# A minibinder on the strand edge of a bacterial PPC domain

The surface that the binder covered was an exposed β-strand of a bacterial PPC domain-containing protein, rich in lysines and also bearing a tyrosine and a glutamate. The 66-residue minibinder laid its third strand alongside this edge and its first helix over the side chains.

Target sequence: MKDFKKFKNFYILKISRGEKINETIANFCKKEAKKGGFFIGIGAVENATLAHYKVANKKYSEKKIRKPLELTNLTGNVCFSGKEIIVHSHATLADSNLKTIAGHLVEAKVSGACEIIFIPFNQKIEKVYDKITGLKLMKF

Starting binder: MDIALSADGAFRLRLDDDGDVWLVFSPPDDPEVEEKRQRMSAIAELLLRDGPESYTDEELRRLARQ

Backbone model:
């Protein structure tokens, strides 16, 4: 990824049409040697996959949506589990009738633009498997 | 359409009335769960691209076993 601008305490990332959101953020962190961070963004996407997790029975439901959608809110963080980089994000998406759907963002392809403020951490945050929830949770 | 893609029932594929494709799964104590999820997700993408009439349930299950 080459399309970013560094500011004193944050970055602005531009994710181009055809690129995948979570994958591009992960690649930015790898190439720029970031220890993780928080991000928020807006844009336009297609081929989005949203998920919901039922903690009670530890079951995921993923919905694949081909049609273009407005990315009205993207919020997430980048952490680590050992050497593995983990991008965790949630999205609110709107269709052509301005009806919304939201959830855990598995991935989406940028259809117009995607503009992100990325605030880097100065140290890595580890995520560790939690048996009660079945999720990898931040460990401090 | 609403079928189990795996013999243990850990992965299910569903097509809703809006034409969107759902993959429903439990993350088992299986070190290969992410690789399996990606494979099942690729099968769901085929169904979304080609439509429900392009594949039989058996063909989808056969792809899932590879």
């Amino acid at each position: 990824m080459k399309d970013f601008k560094k500011f004193k305490n944050f970055y602005i990332l531009k994710i181009s049409r055809g690129e995948k959101i979570n994958e591009t953020i992960a690649n930015f962190c790898k190439k720029e040697a970031k220890k993780g961070g928080f991000f928020i963004g807006i844009g336009a996407v297609e081929n989005a996959t949203l998920a919901h997790y039922k903690v009670a029975n530890k079951k995921y439901s993923e919905k694949k949506i081909r049609k273009p959608l407005e990315l009205t809110n993207l919020t997430g963080n980048v952490c680590f589990s050992g050497k593995e980089i983990i991008v965790h994000s949630h999205a609110t998406l709107a269709d052509s009738n301005l009806k919304t759907i939201a959830g855990h963002l598995v991935e989406a392809k940028v259809s117009g633009a995607c503009e992100i403020i990325f605030i880097p951490f100065n140290q890595k945050i580890e995520k560790v498997y939690d048996k009660i929830t079945g999720l990898k949770l931040m460990k401090f | 359409m609403d079928i189990a893609l795996s013999a243990d029932g850990a992965f299910r594929l569903r097509l809703d009335d809006d034409g969107d494709v759902w993959l429903v799964f439990s993350p088992p104590d299986d070190p290969e769960v992410e690789e399996k999820r990606q494979r099942m997700s690729a099968i769901a993408e085929l169904l979304l691209r080609d439509g429900p009439e392009s594949y039989t349930d058996e063909e989808l299950r056969r792809l899932a076993r590879q």

All structures were computed, and each reported change in binding reflects how a structure prediction model rated that variant's interface, with nothing measured.

At the start, binder Val21, Leu23 and Phe25 formed backbone hydrogen bonds with target Lys64, Glu62 and Tyr60, respectively. Binder Asp16 and Asp20 made salt bridges with target Lys63, binder Arg37 with target Glu62, and binder Glu45 with target Lys64. Every edit below was made in the binder, on the best design so far, and judged against that design.

## The helix face and the loop

Round 1 made the edit S41Y in the helix, where Ser41 hydrogen-bonded to target Lys64. It was predicted to be harmless but no improvement, and was not kept. The tyrosine lay against Lys64 and hydrogen-bonded to target Glu62. Contacts shifted elsewhere too: the binder's loop gained some, while its Ala44 and Glu45 stopped packing against Lys64. Gains and losses may have cancelled.

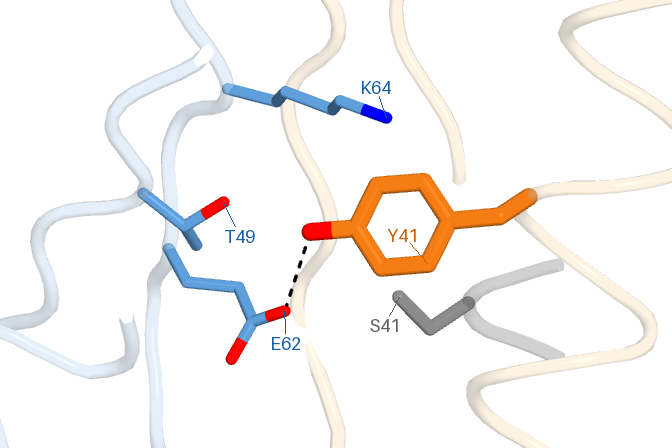
S41Y near target Glu62 and Lys64, with the old side chain in gray, the new one in orange and target residues in blue. Here and below, any dashes link polar atoms that lie close in one sampled model; the description keeps to bonds found in a majority of the models.

Round 2 tried S26F in the loop after the third strand, where Ser26 only grazed target Lys58 and Lys59. The variant came out far ahead in the prediction and became the best design so far. Phe26 rested against Lys59, and binder Arg49 gained a hydrogen bond, involving backbone, with target Arg66. A lysine has a long hydrocarbon stem beneath its charge, and the ring probably covered surface that serine was too small to reach.

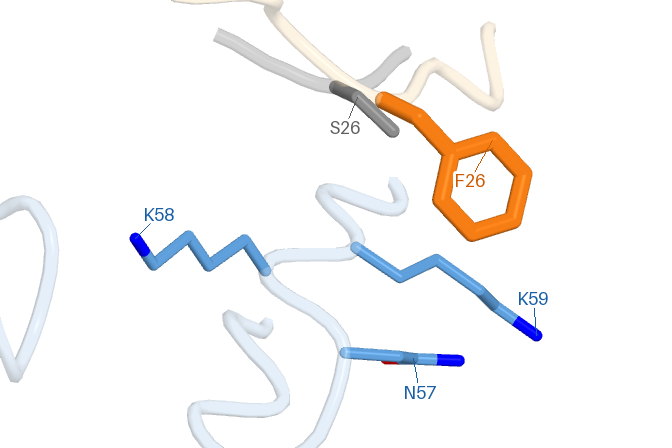
S26F beside target Asn57, Lys58 and Lys59.

## The paired strand and its flanks

Round 3 introduced V21I at a strand residue whose backbone bonded to target Lys64. It underperformed in silico and was dropped. The backbone bond survived, but binder Asp20 lost contact with target Ile65, as did binder Leu48 with target Arg66. The extra carbon may have nudged this end of the interface apart.

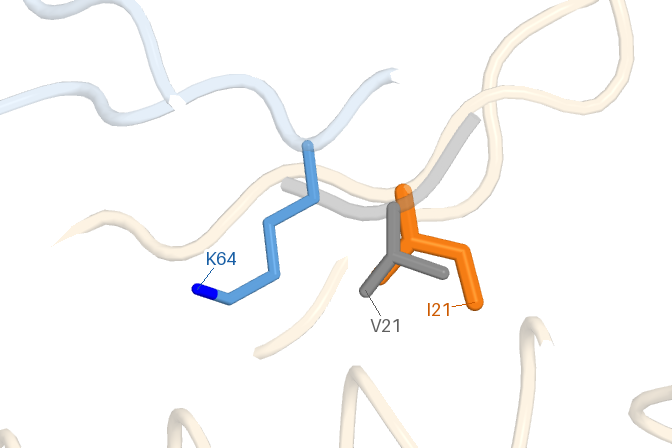
V21I next to target Lys64.

Round 4 combined D20P, F26Y and D29L. Asp20 had touched target Lys63 and Ile65 and formed a salt bridge with the former, Phe26 lay against target Lys59, and the loop's Asp29 brushed target Tyr129. The set was predicted to destabilize the complex severely, and no reliable binding position emerged. Proline removes the charge and restricts the backbone, making it a plausible culprit, though the edits could not be separated.

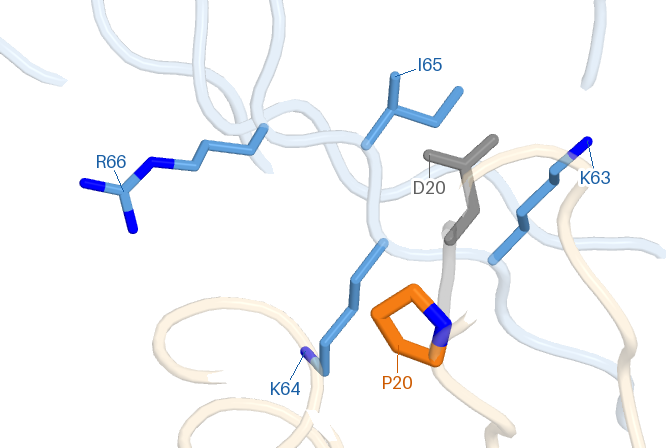
D20P, overlaid on the earlier design's pose, with target Lys63, Lys64, Ile65 and Arg66.

Round 5 brought together L23V, D29F and S41D. Leu23 paired through its backbone with target Glu62, Asp29 skimmed target Tyr129, and Ser41 hydrogen-bonded to target Lys64. This variant fell far behind in the prediction. The model could not place it with confidence, so no contacts were available to show which edit mattered.

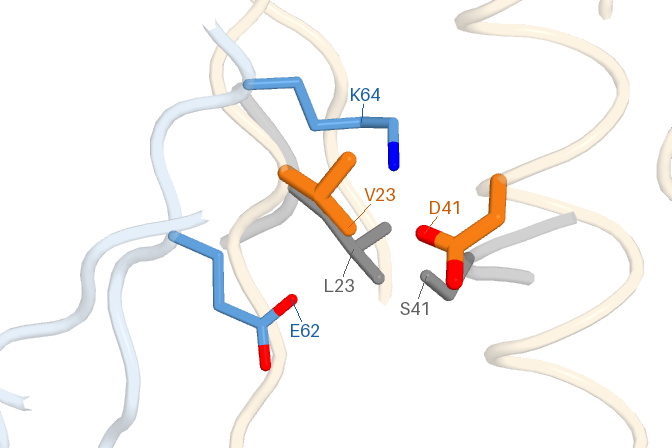
L23V and S41D with target Glu62 and Lys64.

Round 6 tested L48I alone, at a helix residue that leaned on target Lys64 and Arg66. The edit was predicted to be very harmful, leaving the docking uncertain. Isoleucine has the same atoms as leucine but branches closer to the backbone, which suits helices less well and may have spoiled the fit against those long side chains.

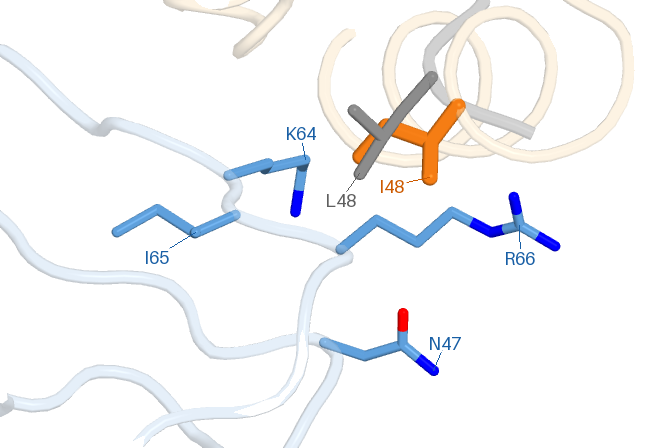
L48I among target Asn47, Lys64, Ile65 and Arg66.

## Side chains around target Tyr60 and Lys64

Round 7 made the edits F25Y, P28D and S54A. Phe25 shared a backbone bond with target Tyr60 and lay against both Tyr60 and Glu62, while Pro28 and Ser54 had no lasting target contact. The variant outperformed the best design so far in silico and replaced it, carrying all three edits forward. Tyr25 kept the same contacts, and Asp28 and Ala54 made no steady ones, so the contacts did not explain the gain. An added negative charge near a lysine-rich surface could have contributed, but no edit was isolated.

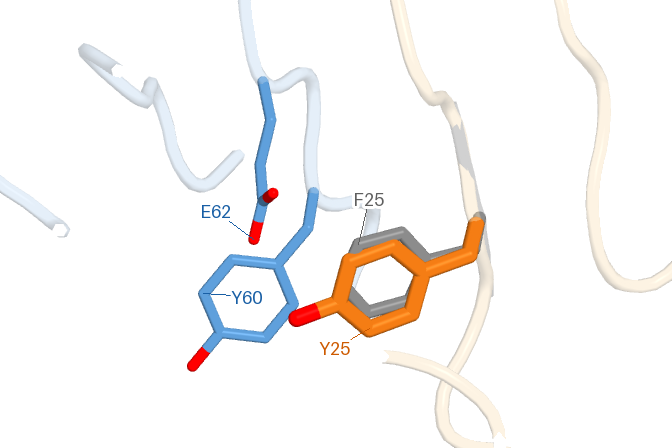
F25Y against target Tyr60 and Glu62.

Round 8 turned to A44S, where the helix's Ala44 sat against target Lys64. The prediction put this variant behind, and alanine stayed. Ser44 still touched Lys64, while binder Asp20 lost contact with target Ile65. A hydroxyl probably suited the lysine's stem less well than a plain methyl group, and serine is also a poorer helix former.

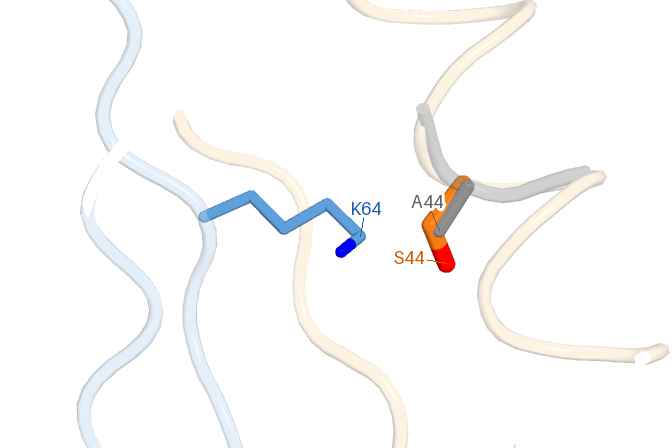
A44S beside target Lys64.

## The middle of the strand and its surroundings

Round 9 tried L23N, replacing a leucine whose only target contact was its backbone bond with Glu62. The edit was predicted to destabilize the complex greatly, and no dependable arrangement of the chains was found. Leucine's side chain may have served mainly to support the binder's own fold, a job for which a polar amide is ill suited.

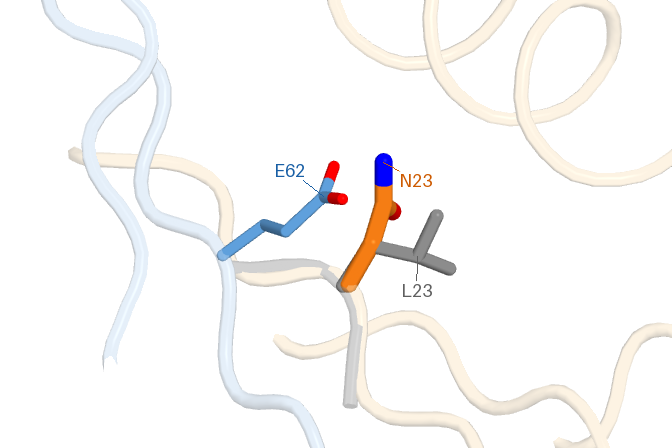
L23N opposite target Glu62.

Round 10 grouped D20F, F26W and S41D. Asp20 had its salt bridge with target Lys63 and also touched Ile65, Phe26 covered target Lys59, and Ser41 bonded to target Lys64. Together the edits underperformed in silico and were discarded. Phe20 and Trp26 retained the packing, Asp41 formed a salt bridge with Lys64, and binder Tyr25 gained a hydrogen bond to target Glu62. However, the Lys63 bridge from position 20 was gone, and binder Val24 parted from target Ser61. Those losses may have outweighed the gains.

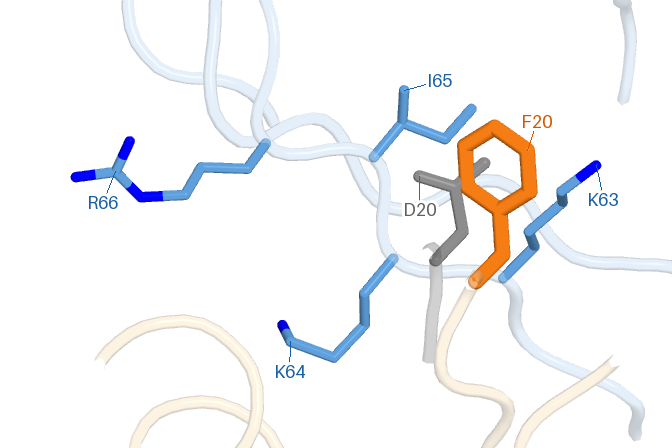
D20F with target Lys63, Lys64, Ile65 and Arg66.

Round 11 applied Y25L, E45Y and L48I. Tyr25 paired with target Tyr60 and touched Tyr60 and Glu62, Glu45 lay along target Lys64 in a salt bridge, and Leu48 met target Lys64 and Arg66. The combination was predicted to be highly harmful, with no trustworthy model of the complex. L48I had done as much alone, so the result said little about the other edits.

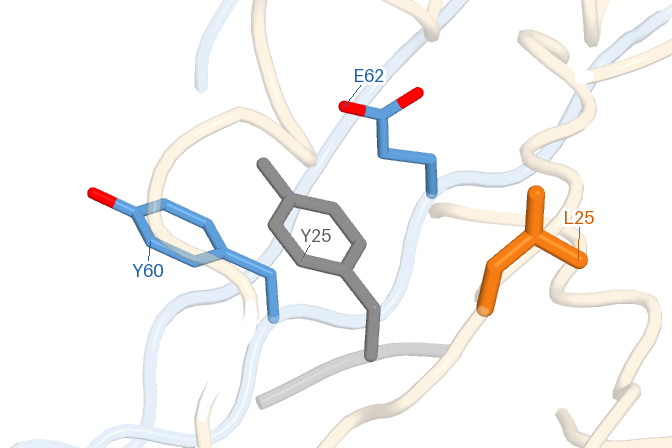
Y25L, overlaid on the earlier design's pose, with target Tyr60 and Glu62.

Round 12 made the edit L23T at the backbone partner of target Glu62. The variant came out far behind in the prediction. Its backbone bond persisted, and binder Tyr25 even added a hydrogen bond to Glu62, so the contacts offered no explanation. Threonine generally favors strands, but may have been too small and polar to fill leucine's place.

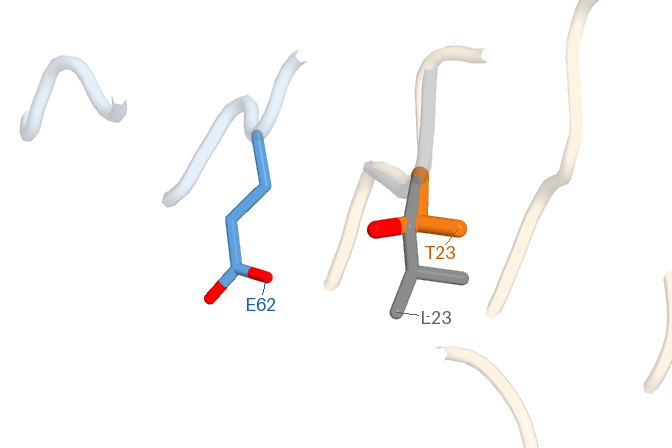
L23T across from target Glu62.

Round 13 tested L23H, again where leucine's backbone met target Glu62. It underperformed by a wide margin in silico, and its placement on the target was unresolved. A flat, polar ring was presumably a poor substitute for a branched hydrocarbon.

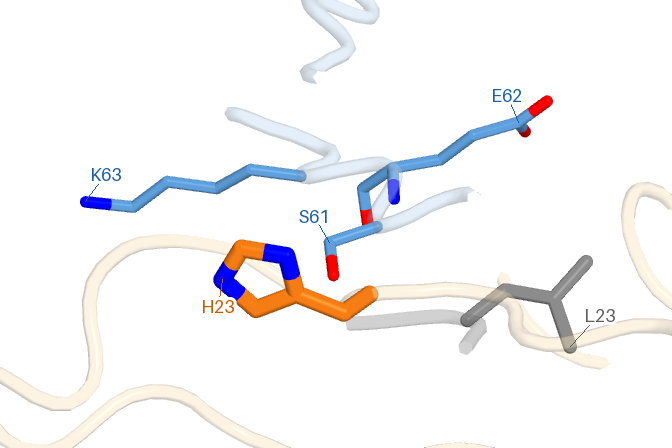
L23H, overlaid on the earlier design's pose, with target Ser61, Glu62 and Lys63.

Round 14 tried L23I at the same residue paired with target Glu62. This was predicted to be harmful, though less so than the polar substitutions, and Leu23 remained. Ile23 held the backbone bond, and binder Tyr25 again bonded to Glu62. Keeping the size and hydrophobicity apparently limited the damage, while the remaining penalty suggested that shape mattered too.

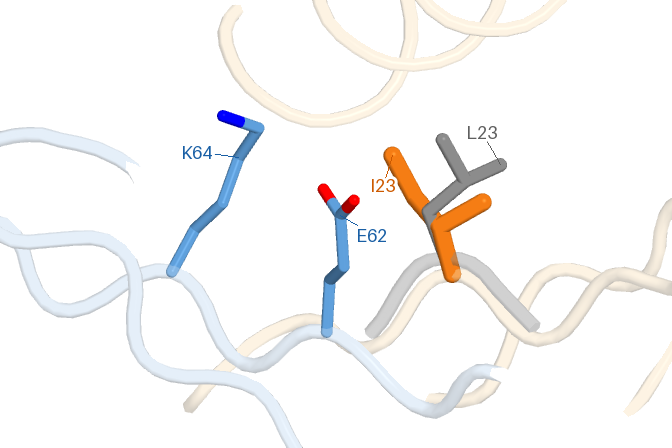
L23I near target Glu62 and Lys64.

Round 15 joined L23Y, V24S and S41V. Leu23 paired with target Glu62, Val24 touched target Lys59 and Ser61, and Ser41 hydrogen-bonded to target Lys64. The prediction placed the variant far behind. Tyr23 kept the backbone bond and added packing and a hydrogen bond with Glu62, to which binder Tyr25 also bonded. Yet Ser24 reached only Ser61, Val41 had no steady partner, and binder Ala44 left Lys64. Uncovering the lysines may have cost more than the glutamate contacts returned.

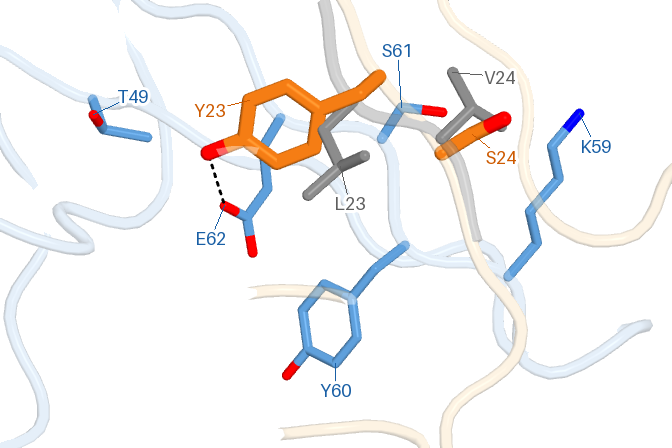
L23Y and V24S with target Lys59, Tyr60, Ser61 and Glu62.

## The lysines and the ends of the site

Round 16 combined D16E, F26W and E45Y. Asp16, on the second strand, by then only brushed target Lys63; Phe26 lay against target Lys59, and Glu45 formed a salt bridge with target Lys64. The set was predicted to destabilize the complex markedly, and the model settled on no convincing orientation. F26W had still allowed docking in round 10, which made the lost charge at position 45 a suspect, although an unproven one.

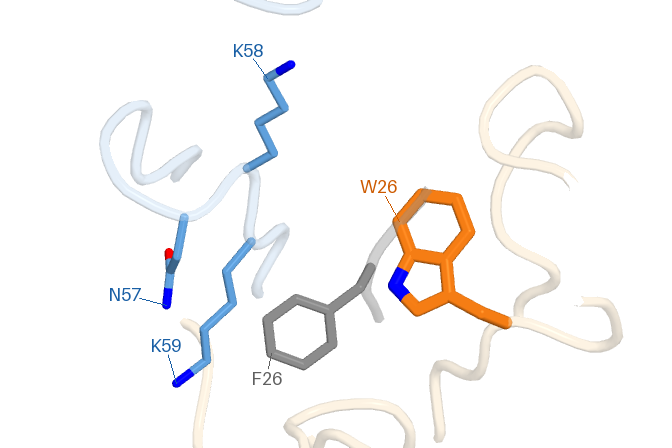
F26W, overlaid on the earlier design's pose, with target Asn57, Lys58 and Lys59.

Round 17 made the edit E45D, shortening the helix residue that lay along target Lys64 and paired with its charge. The edit was predicted to be helpful, and the variant became the best design so far. Asp45 preserved both the packing and the salt bridge, so no new contact accounted for the gain. The shorter, less flexible side chain may have held its charge in a better position.

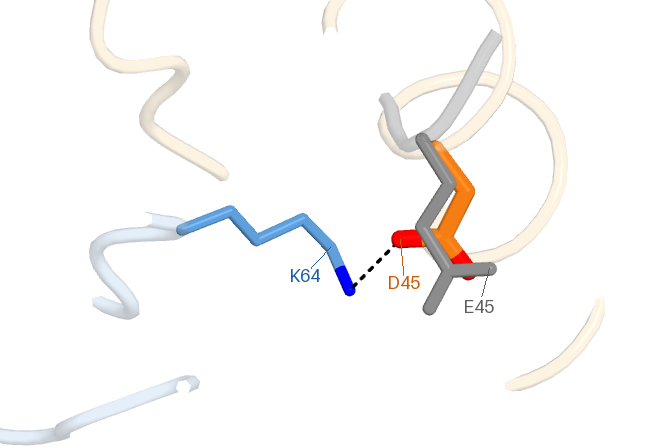
E45D beside target Lys64.

Round 18 tried L23F, P27D and L48M. Leu23 paired with target Glu62, the loop's Pro27 touched target Tyr60, and Leu48 leaned on target Lys64 and Arg66. The variant greatly underperformed in silico and was set aside. Those contacts persisted, while Phe23 also packed against target Glu62 and Lys64, Asp27 made a backbone bond with target Lys58, and Met48 reached target Ile65. Binder Tyr25 and Phe26 gained contacts with target Glu62 and Asn57, respectively, but binder Arg49 lost its bond to Arg66. That loss or the replacement of Leu23 may have mattered; more contacts did not mean a better prediction.

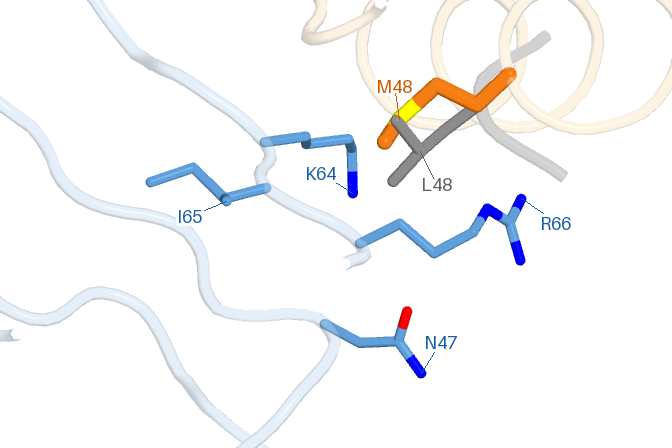
L48M among target Asn47, Lys64, Ile65 and Arg66.

## What this surface asks of a binder

The best design overall came from round 17 and carried F25Y, S26F, P28D, E45D and S54A. It came out far ahead of the start in the prediction, with a confidently modelled interface.

Final binder: MDIALSADGAFRLRLDDDGDVWLVYFPDDDPEVEEKRQRMSAIADLLLRDGPEAYTDEELRRLARQ

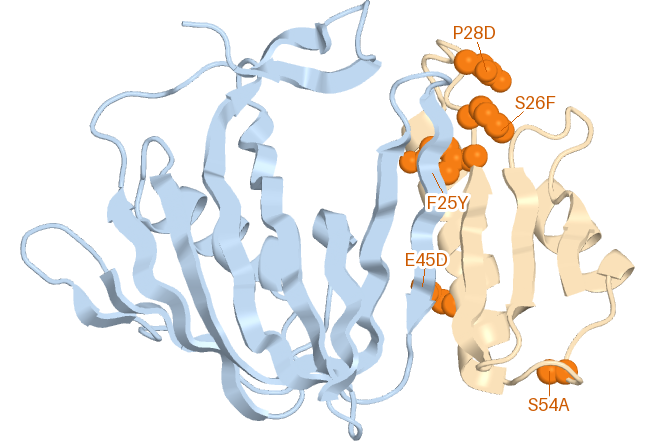
The whole final complex, with the target in pale blue, the binder in pale orange and side chains that differ from the start as orange spheres.

The predictions favored a binder strand paired with target Tyr60, Glu62 and Lys64, through an aromatic residue at position 25, leucine at 23 and valine at 21. They also favored nonpolar cover for the target's long basic side chains: binder Phe26 and Val24 over Lys59, Trp22 over Lys63, and Ala44 and Leu48 over Lys64, with Leu48 extending to Arg66. S26F gave the largest predicted gain.

Complementary polar groups completed the favored interface, with binder Asp20 facing target Lys63, binder Arg37 facing target Glu62, and binder Ser41 and Asp45 facing target Lys64. At position 45 the model preferred aspartate to glutamate, while position 41 tolerated tyrosine.

The predictions argued against replacing Leu23, especially with polar residues, and against isoleucine at 21 or 48 and serine at 44. Removing the acids at 20 or 45 also looked unfavorable, though this was tested only alongside other edits. Extra hydrogen bonds to target Glu62 never accompanied a predicted improvement, so the model gave no reason to pursue them at the expense of a close fit over the lysines.